Side chain choices in a minibinder for HigA

The starting design is a helical minibinder of 94 residues that sits with its third and fourth helices, and the loop between them, against HigA, the antidote protein of a bacterial addiction module. Every structure and binding effect described here comes from a computer model, and none has been measured.

HigA sequence: MDNIINGMRPIHPGEILREEFLSPMNLSSNALAIELHVPAPRINEIVRERRSITADTALRLARYFGTSAEFWMGLQDDYDLKTCQRKLDETLGRIIPRQ

Starting design: HKPSKEVLEKAEIIIKEFKKLYKKTKSLKEEVLAEKIKDEIEIVKNVAEKYKDLNPKLQFAYGFLKRLQKKHKKFDKQTILSLLQYNMDMLEKA

Structure prediction before any mutation:
């Protein structure tokens, strides 16, 4: 199964935040929430992959980490499209493309 | 004590290797990306390993390359490019 093309598994942006930013920096979700001036549950739920990154959160993350906001929004958009496509596969097949 | 000229020279070597990986990643199509960058990730990781203990930023960059080596098949091109850019910027701020 490891020969699947890049991007086929939906990657929640919380996985990237947790594993590529927080964990390597030894930074807790609570500490990040303080730095971002948001309630801790917002960050905790994103890291647990139970909450989407909104534009508001993406802008705060971009400022704090030095990424673009589009980095975080792009991760979220990709996740949403892939998970929704899995749910809609049959329905989409019944839509006739405009010629 | 303060970073030596030698430490700064080794950091620049790693930044140059990150730039090579970045350019290769950017030039490749998504369909072949994971297969084609595997060896380049290994090369950059091994260079970074030689100097990882010189300062914390080099150690962080080495840690990132270790994770990338294991997980690059899971990431799309734009994610890899953004993470590479973050590490290059972090090293340049030394």

On the binder's third helix, F60 rests against HigA's P24 and M25, while R67 and K71 face the acidic patch formed by HigA's E19 and E20. The binder's loop lays F75 against HigA's I11 and I16. On its fourth helix, S82, L83 and Y86 meet HigA's F71, E20 and F21, respectively. All substitutions below are in the binder, and each design is built from and compared with the best design so far.

What does Y to R at position 86, on the fourth helix, do? Result: Computed binding goes down. The tyrosine lies against HigA's F21, and with arginine the model cannot place the binder reliably. A charged group may be a poor neighbor for that aromatic ring.

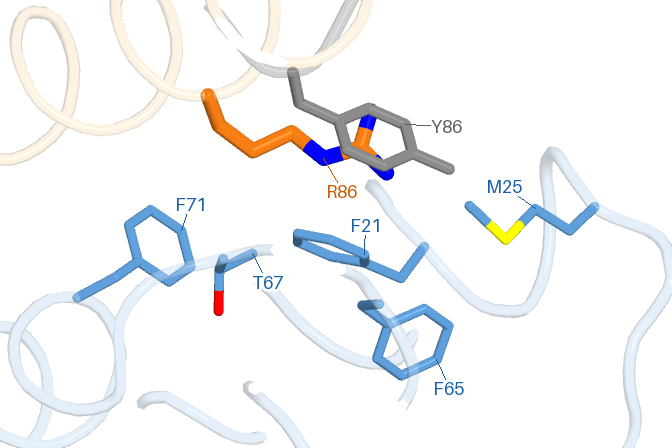
Y to R at position 86, with the old side chain gray, the new one orange, and HigA residues, including F21 and F71, blue. In every panel, a dashed line is a polar contact in that particular model; the discussion ignores those that don't recur across predictions.

What about L to Q at position 8 together with F to K at position 60? Result: Computed binding holds about level, and neither is kept. Position 8, on the first helix, has no lasting contact with HigA either way. K60 gives up the phenylalanine's contacts with HigA's P24 and M25, while the binder's T79 gains one with HigA's I16, which may offset the loss.

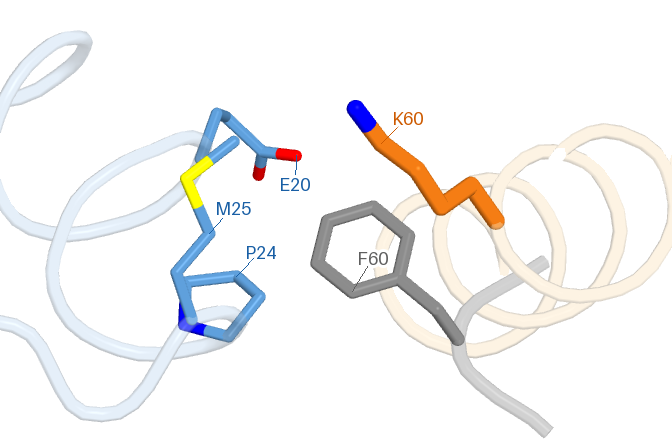
F to K at position 60, with HigA's E20, P24 and M25.

How does the binder fare with L to F at position 58 and K to R at position 71, both on the third helix? Result: There is little change in computed binding, so the starting design stays. Neither residue at 58 engages the target. R71 makes the same salt bridges to HigA's E19 and E20 as lysine, suggesting that either positive side chain serves.

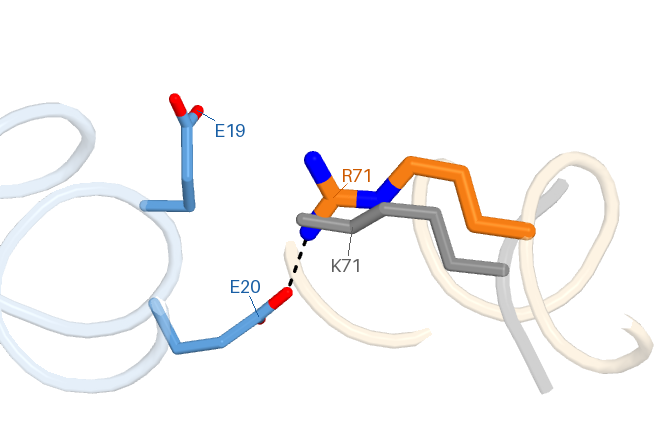
K to R at position 71, with HigA's E19 and E20.

What happens with F to I at position 60? Result: Computed binding drops. The ring covers HigA's P24 and M25, and the isoleucine design has no dependable docking arrangement. Since the earlier design with lysine here holds level, losing the ring is an incomplete explanation. Isoleucine's branching near the backbone may fit this helix poorly.

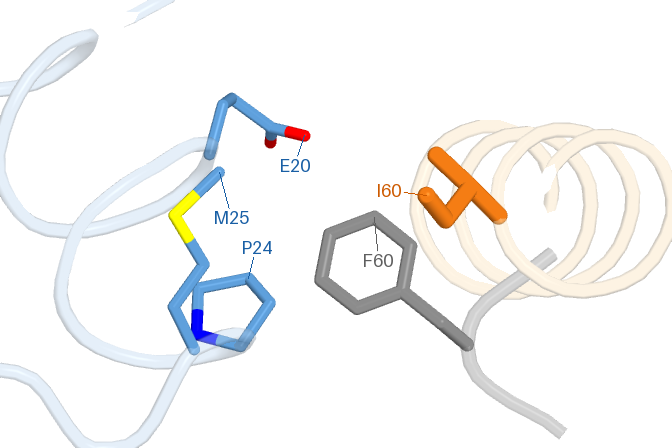
F to I at position 60, with HigA's E20, P24 and M25.

Does R to K at position 67 make a difference? Result: Computed binding goes down sharply. Arginine lies along HigA's E20 and P24 and forms a salt bridge with that glutamate, whereas lysine leaves the binder's placement uncertain. The charge is the same, so arginine's reach and its flat, hydrogen-bonding tip probably matter.

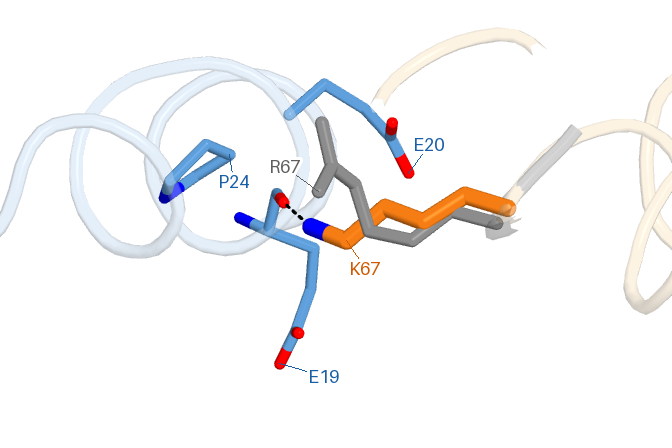
R to K at position 67, with HigA's E19, E20 and P24.

What comes of F to Y at position 75, in the loop? Result: Computed binding goes up by a large margin, and this becomes the best design so far. The ring still rests on HigA's I11 and I16. A backbone hydrogen bond to HigA's N6 drops away, but tyrosine now touches HigA's E20 and hydrogen bonds to it. Its hydroxyl appears to suit a spot where a hydrophobic patch borders an acid.

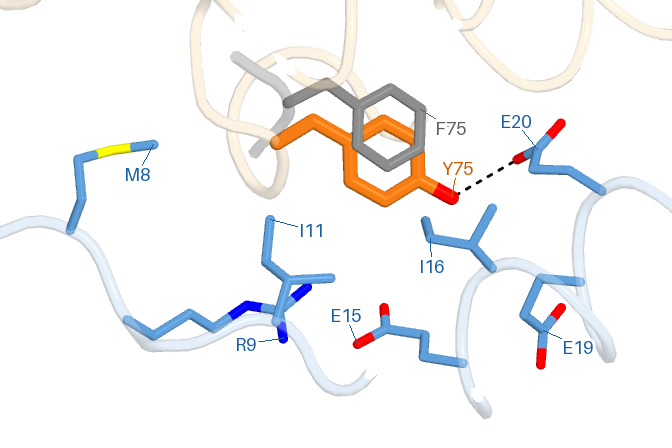
F to Y at position 75, with HigA residues including I11, I16 and E20.

With Y75 carried forward, what does L to R at position 83 do? Result: Computed binding falls steeply. Leucine fits against HigA's E20 and F71, and the arginine design yields no trustworthy complex. Despite the nearby acid, this site probably lacks room for a long, charged side chain.

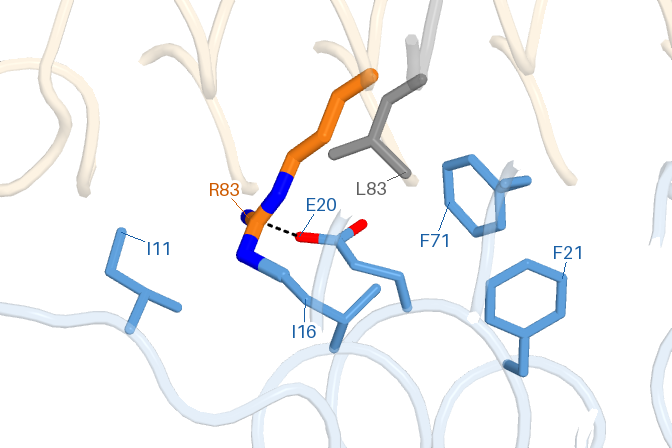
L to R at position 83, with HigA residues including E20, F21 and F71.

How about K to M at position 71? Result: Computed binding goes down. Methionine is similar in length but uncharged, and the salt bridges to HigA's E19 and E20 disappear. New hydrogen bonds, from the binder's E30 to the backbone of HigA's G7 and from the binder's H72 backbone to HigA's N6, apparently do not compensate.

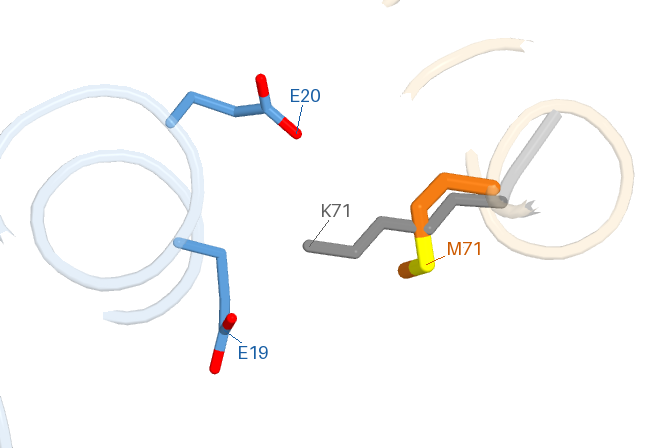
K to M at position 71, with HigA's E19 and E20.

What if P to K at position 56 accompanies F to K at position 60? Result: The pair sends computed binding far down. P56, on the third helix, has no regular partner on HigA, while F60 meets HigA's P24 and M25. With both lysines, the model cannot settle on a binding position. K60 is tolerated in an earlier design, so the proline may help shape the helix, but no design tests that alone.

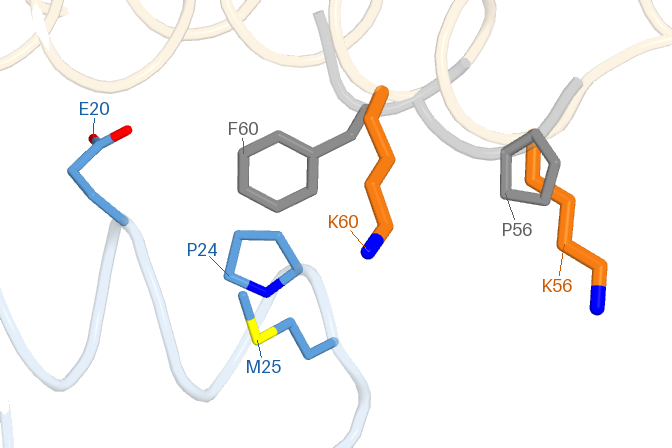
P to K at position 56 and F to K at position 60, with HigA's E20, P24 and M25.

What follows from D to E at position 76 plus L to M at position 83? Result: Computed binding drops a long way. In the loop, E76 keeps the salt bridge to HigA's K82, leans against that lysine and no longer sits near the like charge of HigA's D78. M83 still touches HigA's F71, but both it and the binder's Y75 lose their close fit against HigA's E20. That loosening is a plausible cause, though the two substitutions cannot be separated.

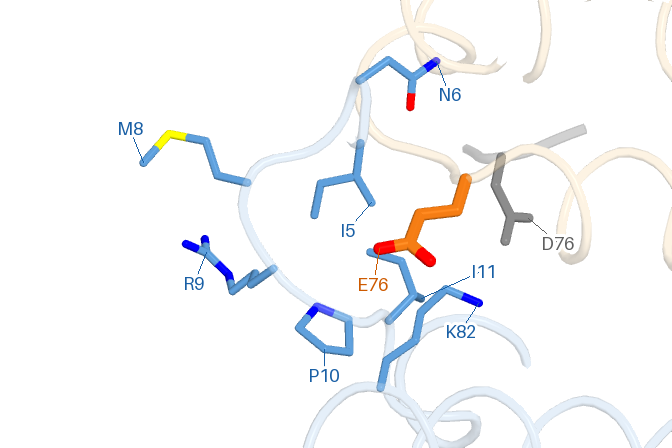
D to E at position 76, with HigA residues including N6, I11 and K82.

What is the effect of Y to L at position 75? Result: Computed binding declines. Leucine makes a backbone hydrogen bond to HigA's N6 but loses the contacts with HigA's I11, I16 and E20, including the hydroxyl's bond. Hydrophobic character alone seems insufficient here.

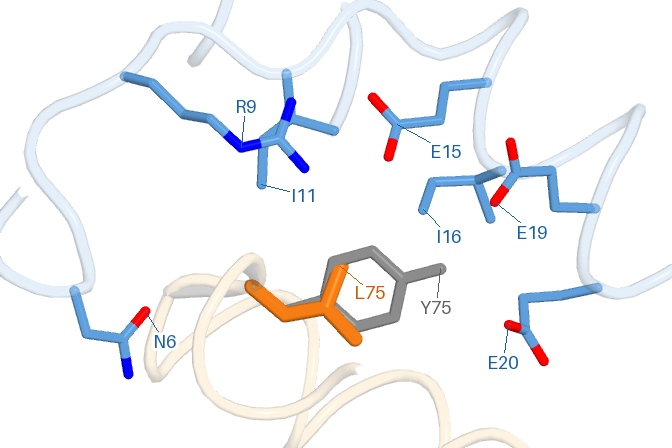
Y to L at position 75, with HigA residues including N6, I11, I16 and E20.

And L to Q at position 8 by itself? Result: Computed binding is essentially unchanged, and leucine stays. Neither side chain has a consistent contact with HigA, which fits a position outside the interface.

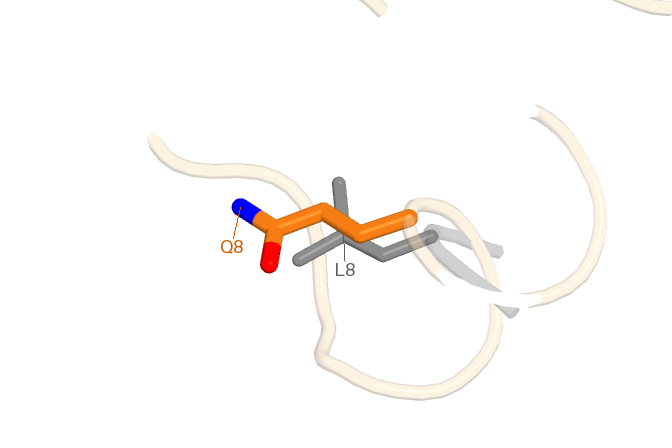
L to Q at position 8, with no HigA residue near enough to draw.

What do F to I at position 60 and R to L at position 67 do together? Result: Computed binding goes down heavily. The original pair meets HigA's E20, P24 and M25, and the replacements leave the docking unresolved. Leucine cannot form arginine's salt bridge, and I60 lowers computed binding in an earlier design, so both may contribute.

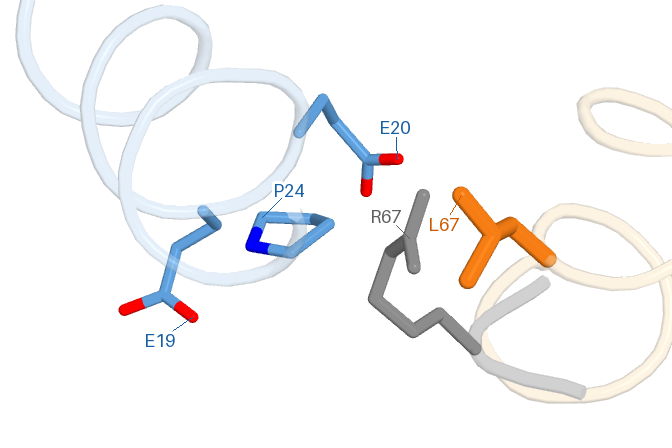
R to L at position 67, with HigA's E19, E20 and P24.

How does F to R at position 64, on the third helix, turn out? Result: There is a large fall in computed binding. Phenylalanine only grazes HigA's E20, while arginine hydrogen bonds to that residue's backbone. Meanwhile, the binder's F60 loses HigA's P24, and its K71 loses the salt bridge to HigA's E20. The new bond may come at the cost of disturbing its neighbors.

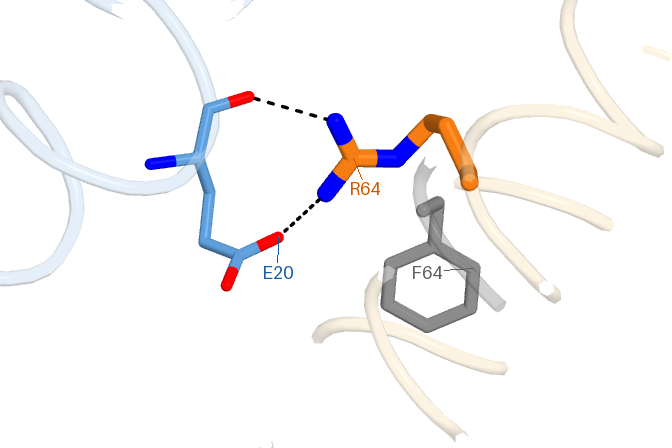
F to R at position 64, with HigA's E20.

Does K to Q at position 93, near the end of the fourth helix, matter? Result: Computed binding stays about where it is, and lysine remains. Glutamine loses a hydrogen bond to the backbone of HigA's G66, suggesting that this bond contributes little.

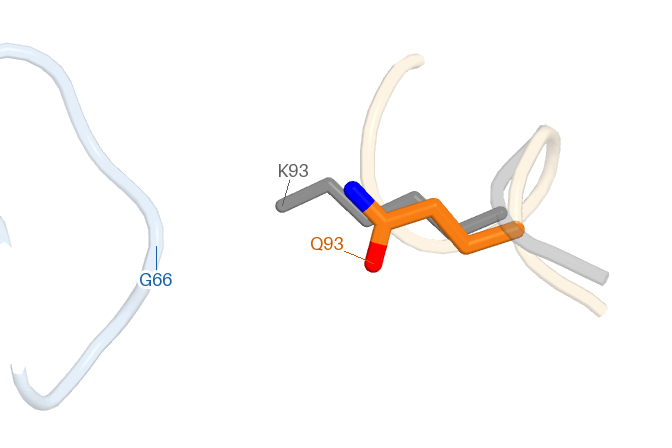
K to Q at position 93, with HigA's G66.

What about K to T at position 74 with Q to V at position 78, on either side of the loop? Result: Computed binding goes up, and both are carried forward. T74 preserves the backbone hydrogen bond to HigA's R9, and V78 touches HigA's D78, where glutamine has no stable contact. The backbones of the binder's H72 and Y75 gain hydrogen bonds to HigA's N6, and its D76 meets HigA's I11, although its K71 loses the bridge to HigA's E20. The loop may be seated more snugly, but neither substitution can be credited alone.

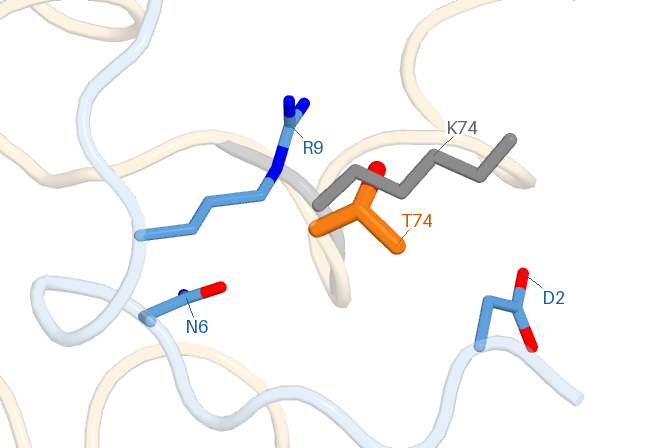
K to T at position 74, with HigA's D2, N6 and R9.

What does Y to A at position 86 do? Result: Computed binding rises, and alanine is kept. Tyrosine contacts HigA's F21 and T67 and hydrogen bonds to the backbone of its F65, whereas alanine touches its F71. The binder's K71 trades HigA's E19 for E20, and its T79 reaches HigA's I11. The backbone bond to HigA's N6 passes from the binder's H72 to K73, and the binder's R67 lies less closely against HigA's E20. A small side chain may let the helix settle differently, which would also fit the decline with bulky arginine.

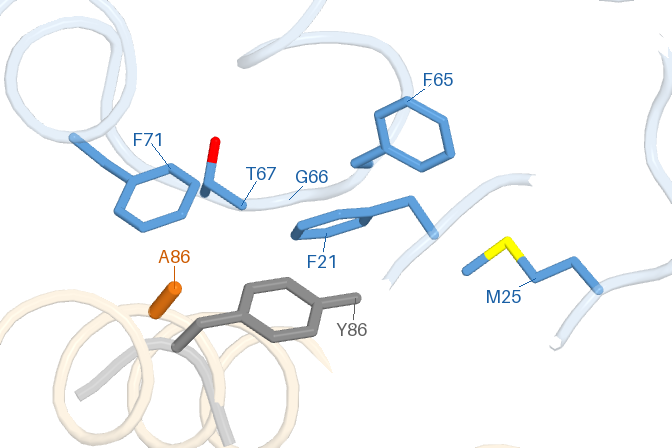
Y to A at position 86, with HigA residues including F21, F65, T67 and F71.

This last design is the best overall, with computed binding far above that of the start. It carries K to T at position 74, F to Y at position 75, Q to V at position 78 and Y to A at position 86.

Final design: HKPSKEVLEKAEIIIKEFKKLYKKTKSLKEEVLAEKIKDEIEIVKNVAEKYKDLNPKLQFAYGFLKRLQKKHKTYDKVTILSLLQANMDMLEKA

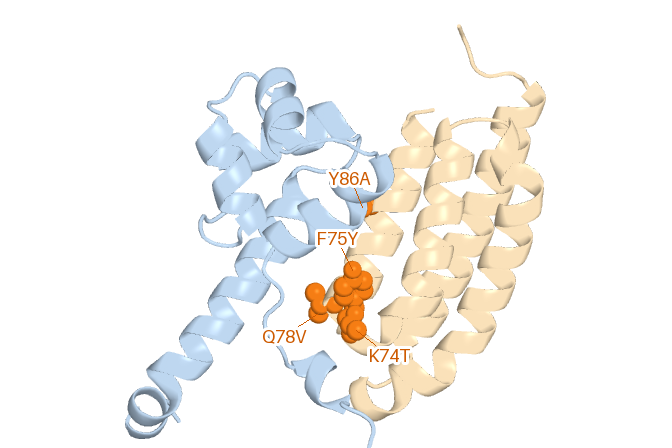
The final complex, with HigA pale blue, the binder pale orange, and side chains that differ from the start as orange spheres.

The predictions favor a binder that surrounds HigA's E20 with arginine at 67, lysine or arginine at 71, and tyrosine at 75, whose ring also covers HigA's I16. Against HigA's F71, they favor leucine at binder position 83 and a small alanine at 86. Threonine at 74 and valine at 78 are favored as a pair, beside backbone hydrogen bonds to HigA's N6 and R9. The binder's F60 and M90 add hydrophobic contacts with HigA's M25 and F21, though the evidence at 60 is mixed and 90 is untested.

The predictions argue against arginine at binder positions 64, 83 or 86, isoleucine at 60, and removing the charge at 71. They also caution against treating similar residues as interchangeable: at position 67, lysine keeps the charge yet loses much of the computed binding.